# Minibinder variants against an Acidobacteriota ferredoxin

Target, ferredoxin from Acidobacteriota: MPFVITDPCIGTKDTACVDVCPVDCIHPRKDAPEFEAATMLYIHPEECIDCGACVPACPVTAIYDSVDSVPSSQKDLIEANQVYRNGDAAAMAAAEAIVQAHIGARADLMQLDPNERQAAH

Starting minibinder: SIYRRSRRAGDRFFRKHRRRFKGRRERRAVRAMARLLAFHIIMARKGGFTGMERFLEDNKEKFERTRDKLYKLQGYRISDRQLRRILRLLEREI

Here is the predicted structure of the unmutated complex.
């Protein structure tokens, strides 16, 4: 089951996970034109080699190493990681719609800073 | 950051040794593996690196799984011999 980036990444987008990924399956990259517009970063589940290096790299502990480990408050973001394809306008819009729905549904979490959000999981 | 350092070290290894690896699929897999190995060497050194054979033993299952997945996804499987060669050169160069 794939690695999943969750809502502490929203508004953070640190990119240490991007830097450490040996197969470059985490997007958008900081130097990509899509970076500024993206609300969070996403792991491509079919390109990921399950190495685990990204988990400790995230300063706000946003990354879970399996779908089963994702907290109930974050399960809607599983699909956002699964559908996002950098450079594909339809796929990016689909992921963005999921993330915006999450932000609206979890306004209680979005008022917290990223580390406080993580702790509330 | 240590994460950027490990990536740079892996990429530097790949650039230096590129001609040792034949074909596009092998080079792509080796680049990924060099990045991963550099990360693990650097992290191991923070915790008191205990030598190459212990390092390989401690990470044996992980490196087998990632090599199998690289083969499935990218079409080239890095052999045990090749893994050891990359690791020896990389550890010396970091």
């Amino acid at each position: 089951m794939p690695f999943v980036i969750t809502d502490p990444c929203i508004g953070t987008k640190d990119t240490a996970c991007v830097d450490v990924c040996p197969v470059d399956c985490i997007h958008p990259r900081k130097d990509a034109p899509e970076f500024e517009a993206a609300t969070m970063l996403y792991i491509h589940p079919e390109e990921c080699i399950d190495c685990g290096a990204c988990v400790p790299a995230c300063p706000v502990t946003a990354i879970y190493d399996s779908v089963d480990s994702v907290p109930s408050s974050q399960k809607d973001l599983i699909e956002a990681n699964q559908v996002y394809r950098n450079g594909d306008a339809a796929a990016m819009a689909a992921a963005e719609a999921i993330v915006q729905a999450h932000i609206g549904a979890r306004a209680d979490l979005m008022q917290l800073d990223p580390n406080e959000r993580q702790a509330a999981h | 950051s240590i994460y950027r350092r490990s990536r740079r070290a892996g990429d530097r290894f790949f650039r230096k040794h590129r001609r040792r690896f034949k074909g596009r699929r092998e080079r792509r897999a080796v680049r990924a593996m060099a990045r991963l190995l550099a990360f693990h060497i650097i992290m191991a050194r923070k915790g008191g690196f205990t030598g190459m054979e212990r390092f390989l033993e401690d990470n044996k299952e992980k490196f087998e799984r990632t090599r199998d997945k690289l083969y499935k996804l990218q079409g080239y499987r890095i052999s045990d011999r090749q893994l050891r060669r990359i690791l020896r050169l990389l550890e010396r160069e970091i």

All structures and effects on binding were computed by a prediction model, not measured.

## Y3R and L70G

Binder Y3, in helix 1, lay against target A16, V20 and A57 and hydrogen-bonded to the P56 backbone, while binder L70, in helix 3, touched target I49. Y3R and L70G were evaluated together, and the prediction for binding was strongly unfavorable. The model could not place the mutant reliably. Losing nonpolar contact on both helices was a plausible cause, but neither change was isolated.

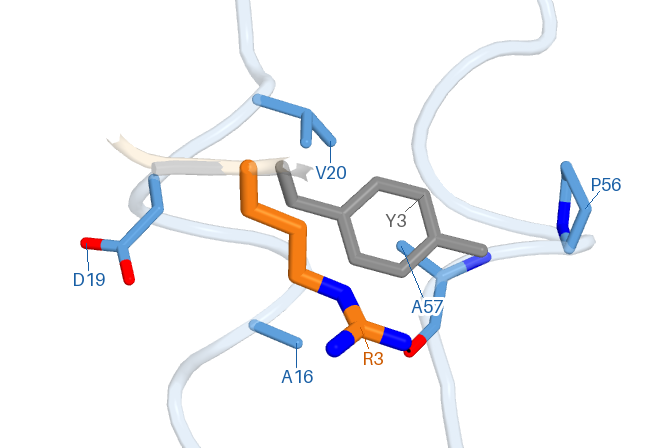
Y3R near target A16, D19, V20, P56 and A57, with the old side chain gray, the new one orange and target residues blue. Throughout, dashed lines are the polar contacts of just the one model drawn; the text follows the consensus of the predictions, so the two can differ.

## F39Y and K69W

Binder F39, in helix 2, touched target V20 and A53. Binder K69, in helix 3, lay along target I49 and D50, with a salt bridge to D50 and a hydrogen bond to the C48 backbone. For predicted binding, F39Y with K69W was highly detrimental. No dependable complex emerged. A hydroxyl on a nonpolar patch, a bulky indole, or both may have interfered.

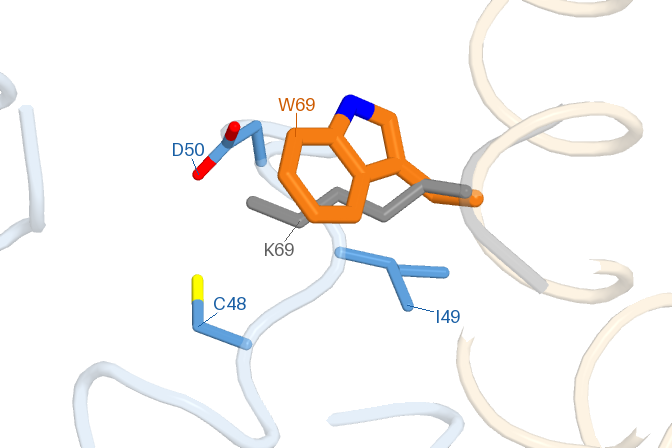
K69W laid onto the parent pose, with target C48, I49 and D50.

## L73D

Binder L73, in helix 3, rested against target E47. With L73D, predicted affinity declined from that of the parent sequence. The aspartate only grazed target C48 and I49, while binder L36 lost contact with target P22 and binder K69 lost its salt bridge to target D50. A carboxylate was probably ill suited to the neighborhood of acidic E47.

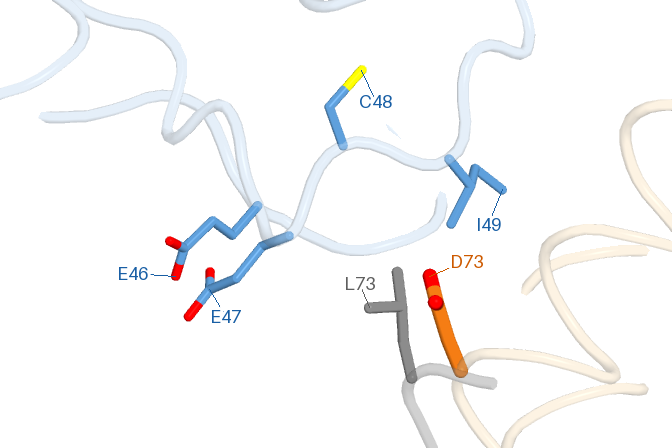
L73D beside target E46, E47, C48 and I49.

## A32L

Binder A32, in helix 2, sat against target P22. When A32L was assessed, the computed effect on binding was very unfavorable. The mutant had no well-defined binding mode, suggesting that leucine was too large for this close approach to the proline ring.

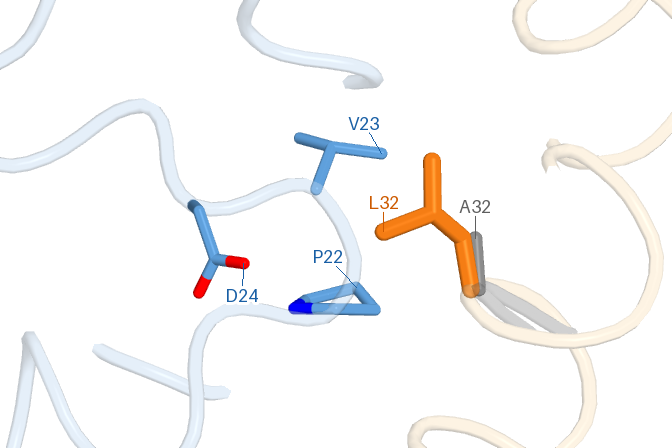
A32L laid onto the parent pose, with target P22, V23 and D24.

## A32T

The same binder alanine, facing target P22, was changed to threonine. For modelled binding, A32T was about neutral, and it was not carried forward. T32 still touched the proline, so the site apparently had room for a small branched side chain.

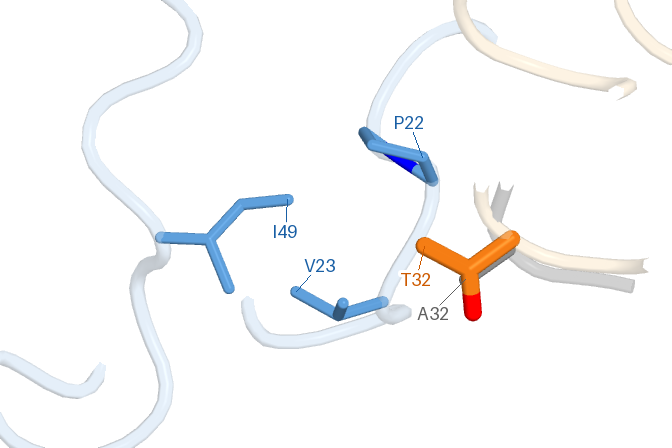
A32T beside target P22, V23 and I49.

## R35A

Binder R35, in helix 2, leaned on target P22, hydrogen-bonded to its backbone and formed a salt bridge with target D24. Expected affinity for R35A fell far below that of the parent sequence. The complex could not be modelled with confidence. Alanine can supply neither polar interaction, which likely explained the loss.

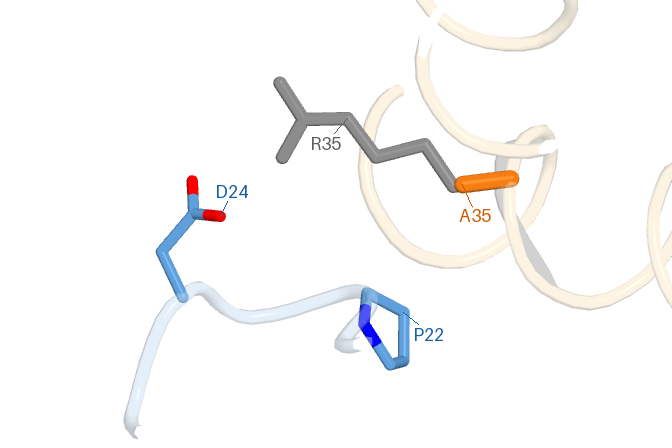
R35A laid onto the parent pose, with target P22 and D24.

## R35K and L73I

Binder R35 engaged target P22 and D24, and binder L73 touched target E47. R35K and L73I were evaluated jointly, and the predicted effect was strongly unfavorable. K35 kept the P22 contact and the salt bridge but not the backbone hydrogen bond, and I73 touched target E47 and I49. Binder R7 also lost its hydrogen bond to the target C21 backbone. Charge alone may not have replaced arginine's hydrogen-bonding geometry, although L73I could have contributed.

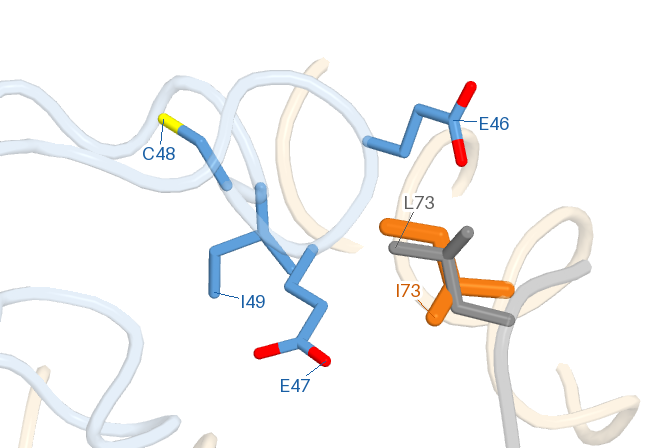
L73I beside target E46, E47, C48 and I49.

## R7N and L70V

Binder R7, in helix 1, lay against target D19, hydrogen-bonded to the D19 and C21 backbones and paired with D24, close to the like charge of target R29. Binder L70 touched target I49. For computed binding, R7N with L70V was severely detrimental. No trustworthy arrangement was found, perhaps because one or both shorter side chains could not maintain the original contacts.

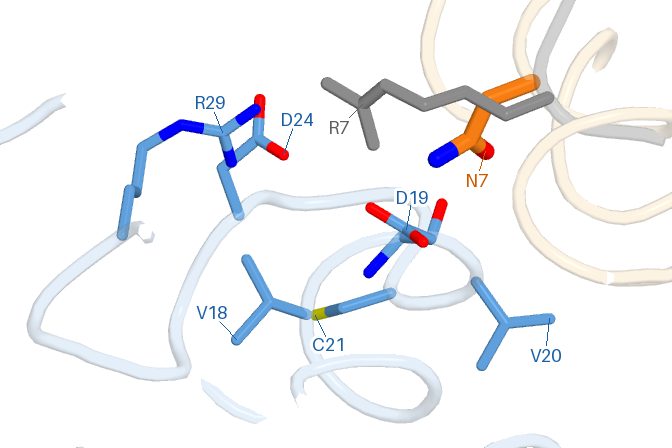
R7N laid onto the parent pose, with target V18, D19, V20, C21, D24 and R29.

## A32W and L73Y

Binder A32 and L73 touched target P22 and E47, respectively. With A32W and L73Y, predicted affinity dropped steeply from the parent sequence. The binder's placement was uncertain. Crowding at position 32 would agree with the A32L result, but the tyrosine's share was unknown.

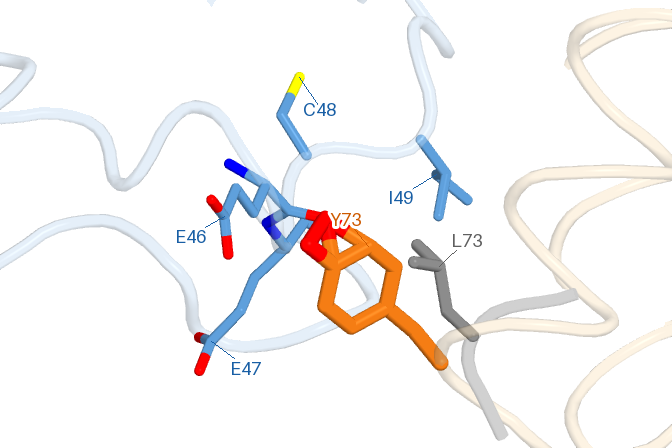
L73Y beside target E46, E47, C48 and I49.

## R35W

Binder R35, the partner of target P22 and D24, was changed to tryptophan. On evaluation, the binding prediction for R35W was very unfavorable. The model did not settle on a complex. As with alanine, an uncharged side chain seemed unable to stand in for arginine beside D24.

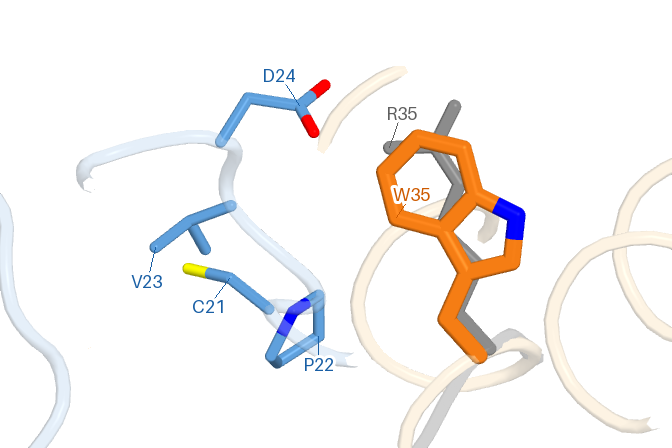
R35W laid onto the parent pose, with target C21, P22, V23 and D24.

## F39W

Binder F39 covered target V20 and A53. For predicted binding, F39W was roughly neutral, and phenylalanine was retained. W39 kept those contacts and reached target P56, but binder Y3 lost its hydrogen bond to that residue's backbone, and binder R7 no longer packed against target D19. The gain and losses may have offset each other.

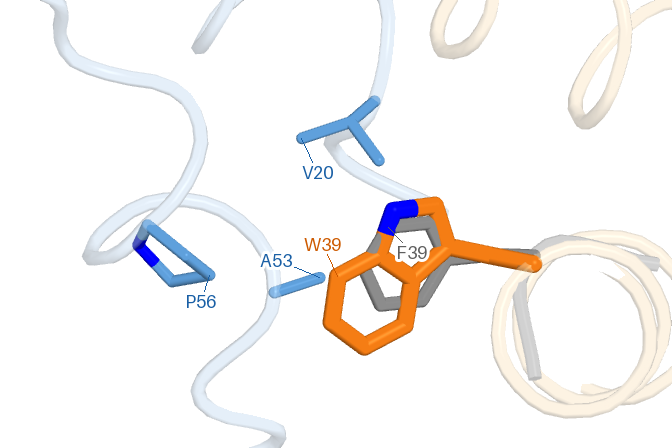
F39W beside target V20, A53 and P56.

## Y3G and L36F

Binder Y3 contacted target A16, V20, A57 and the P56 backbone, and binder L36, in helix 2, touched target P22 and C51. With Y3G and L36F, computed affinity sank far below that of the parent sequence. No reliable bound structure resulted. Removing the tyrosine, loosening helix 1 with glycine or crowding position 36 could each have been responsible.

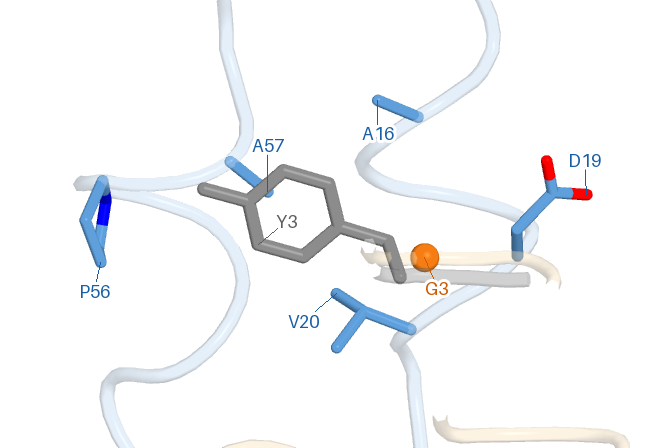
Y3G beside target A16, D19, V20, P56 and A57.

## Q74Y

Binder Q74, in helix 3, made glancing contact with target V23. Q74Y was evaluated for its effect on binding, and the prediction was strongly favorable. Y74 packed against V23, and neighboring binder L73 now did so too. The aromatic ring probably covered this nonpolar side chain better than glutamine's polar amide could. The mutant became the parent sequence.

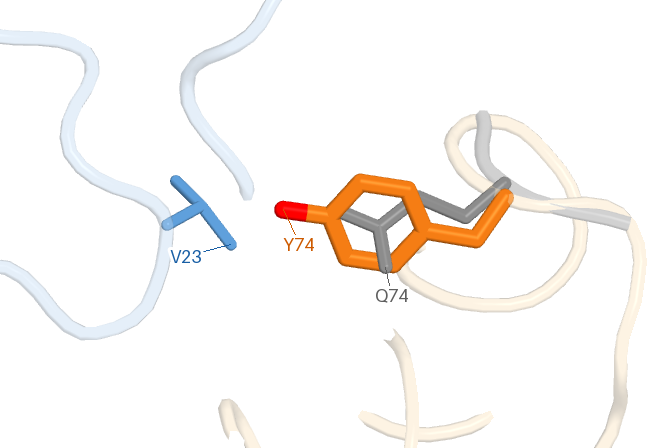
Q74Y beside target V23.

## L36F and K69V

In the new parent sequence, binder L36 touched target P22 and C51, while binder K69 touched target I49 and paired with D50. For expected binding, L36F with K69V was severely detrimental. The model could not position the mutant convincingly. The larger side chain at 36 was again a suspect, but its effect was not separated from that of K69V.

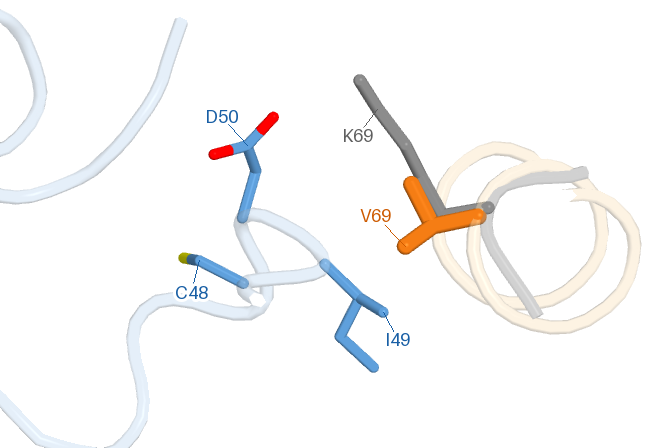
K69V laid onto the parent pose, with target C48, I49 and D50.

## L36W

Binder L36, lying against target P22 and C51, was changed alone. With L36W, predicted affinity declined sharply from that of the parent sequence. W36 touched the same residues, so the contacts did not explain the result. The indole may have fitted poorly in a space suited to leucine.

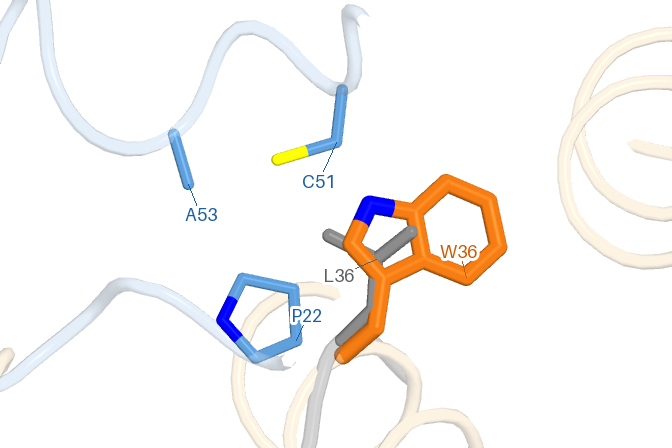
L36W beside target P22, C51 and A53.

## R7N and L73M

Binder R7 engaged target D19, C21 and D24, and binder L73 touched target V23 and E47. R7N and L73M were assessed together, and the modelled effect on binding was very unfavorable. N7 kept the backbone hydrogen bonds and touched target V20 but had no salt bridge to D24, while M73 kept leucine's contacts. Binder Y3 gained packing against target P56, whereas binder A32 and Y74 lost target P22 and V23, respectively. The missing salt bridge and lost packing were plausible causes.

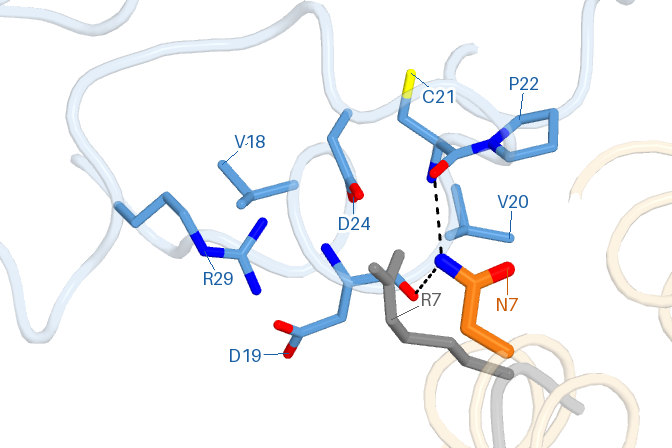
R7N beside target V18, D19, V20, C21, P22, D24 and R29.

## G51D and K69H

Binder G51, in a loop, had no consistent target contact, and binder K69 touched target I49 and paired with D50. For predicted binding, G51D with K69H was beneficial. Binder D51 likewise made no lasting contact, and H69 stayed on I49 without the salt bridge. Binder K62 gained contact with target C51, and binder T66 regained the contact with target I49 seen in the starting design. Helix 3 may have seated better, though neither change could be credited alone. Both were carried forward.

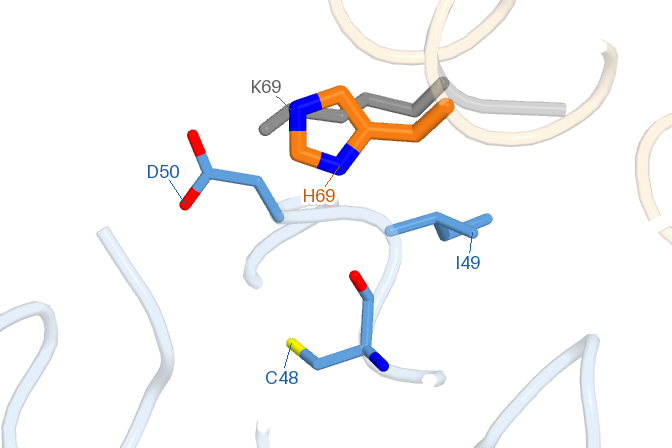
K69H beside target C48, I49 and D50.

## R7N and F39I

Binder R7 hydrogen-bonded to the target D19 and C21 backbones and paired with D24, while binder F39 covered target V20 and A53. With R7N and F39I, predicted affinity fell far short of that of the parent sequence. N7 kept the D19 hydrogen bond and touched V20 but lost C21 and D24, and I39 reached only V20. Binder Y3 lost target A16 and its hydrogen bond to P56, and binder L36 lost target P22. The smaller side chains together seemed to loosen the contacts of helices 1 and 2.

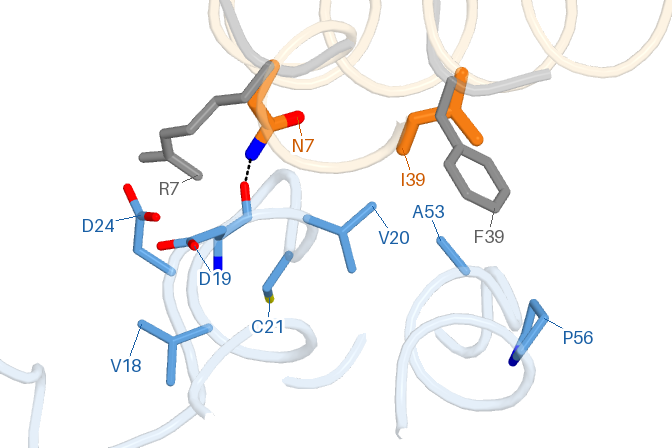
R7N and F39I with target V18, D19, V20, C21, D24, A53 and P56.

## G51D, K69H and Q74Y combined

The best design carried G51D, K69H and Q74Y. It had a confidently modelled interface and was predicted to bind far better than the starting minibinder.

Final sequence: SIYRRSRRAGDRFFRKHRRRFKGRRERRAVRAMARLLAFHIIMARKGGFTDMERFLEDNKEKFERTRDHLYKLYGYRISDRQLRRILRLLEREI

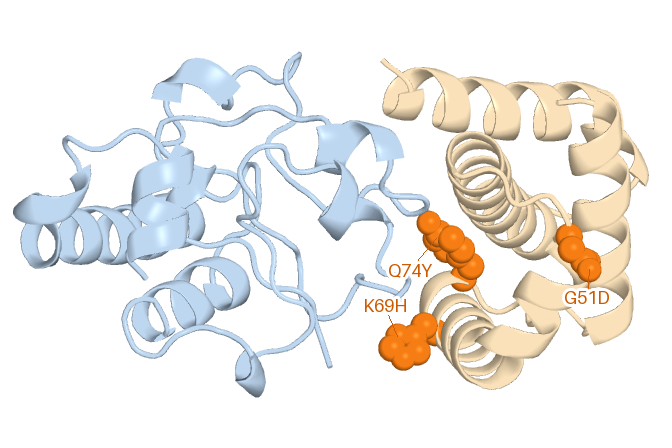
The final complex, with the target pale blue, the binder pale orange and side chains that differ from the start as orange spheres.

The predictions favored arginine at binder positions 7 and 35, where it could both pair with target D24 and hydrogen-bond to the backbone between D19 and P22. Around these, they favored close nonpolar packing: tyrosine at binder position 3 against target A16, V20 and A57, alanine or threonine at 32 against P22, leucine at 36 against P22 and C51, and phenylalanine or tryptophan at 39 against V20 and A53. In helix 3, the clearest gain came from binder Y74 covering target V23 alongside binder L73. Binder T66, H69 and L70 lay against target I49, and a salt bridge to target D50 appeared dispensable.

The predictions disfavored replacing either arginine, adding bulky side chains at binder positions 32 or 36, and placing aspartate at 73 near target E47. Mutants that replaced binder Y3 or shortened L70 also fared poorly, although for these positions, as for R7, the evidence came only from paired changes.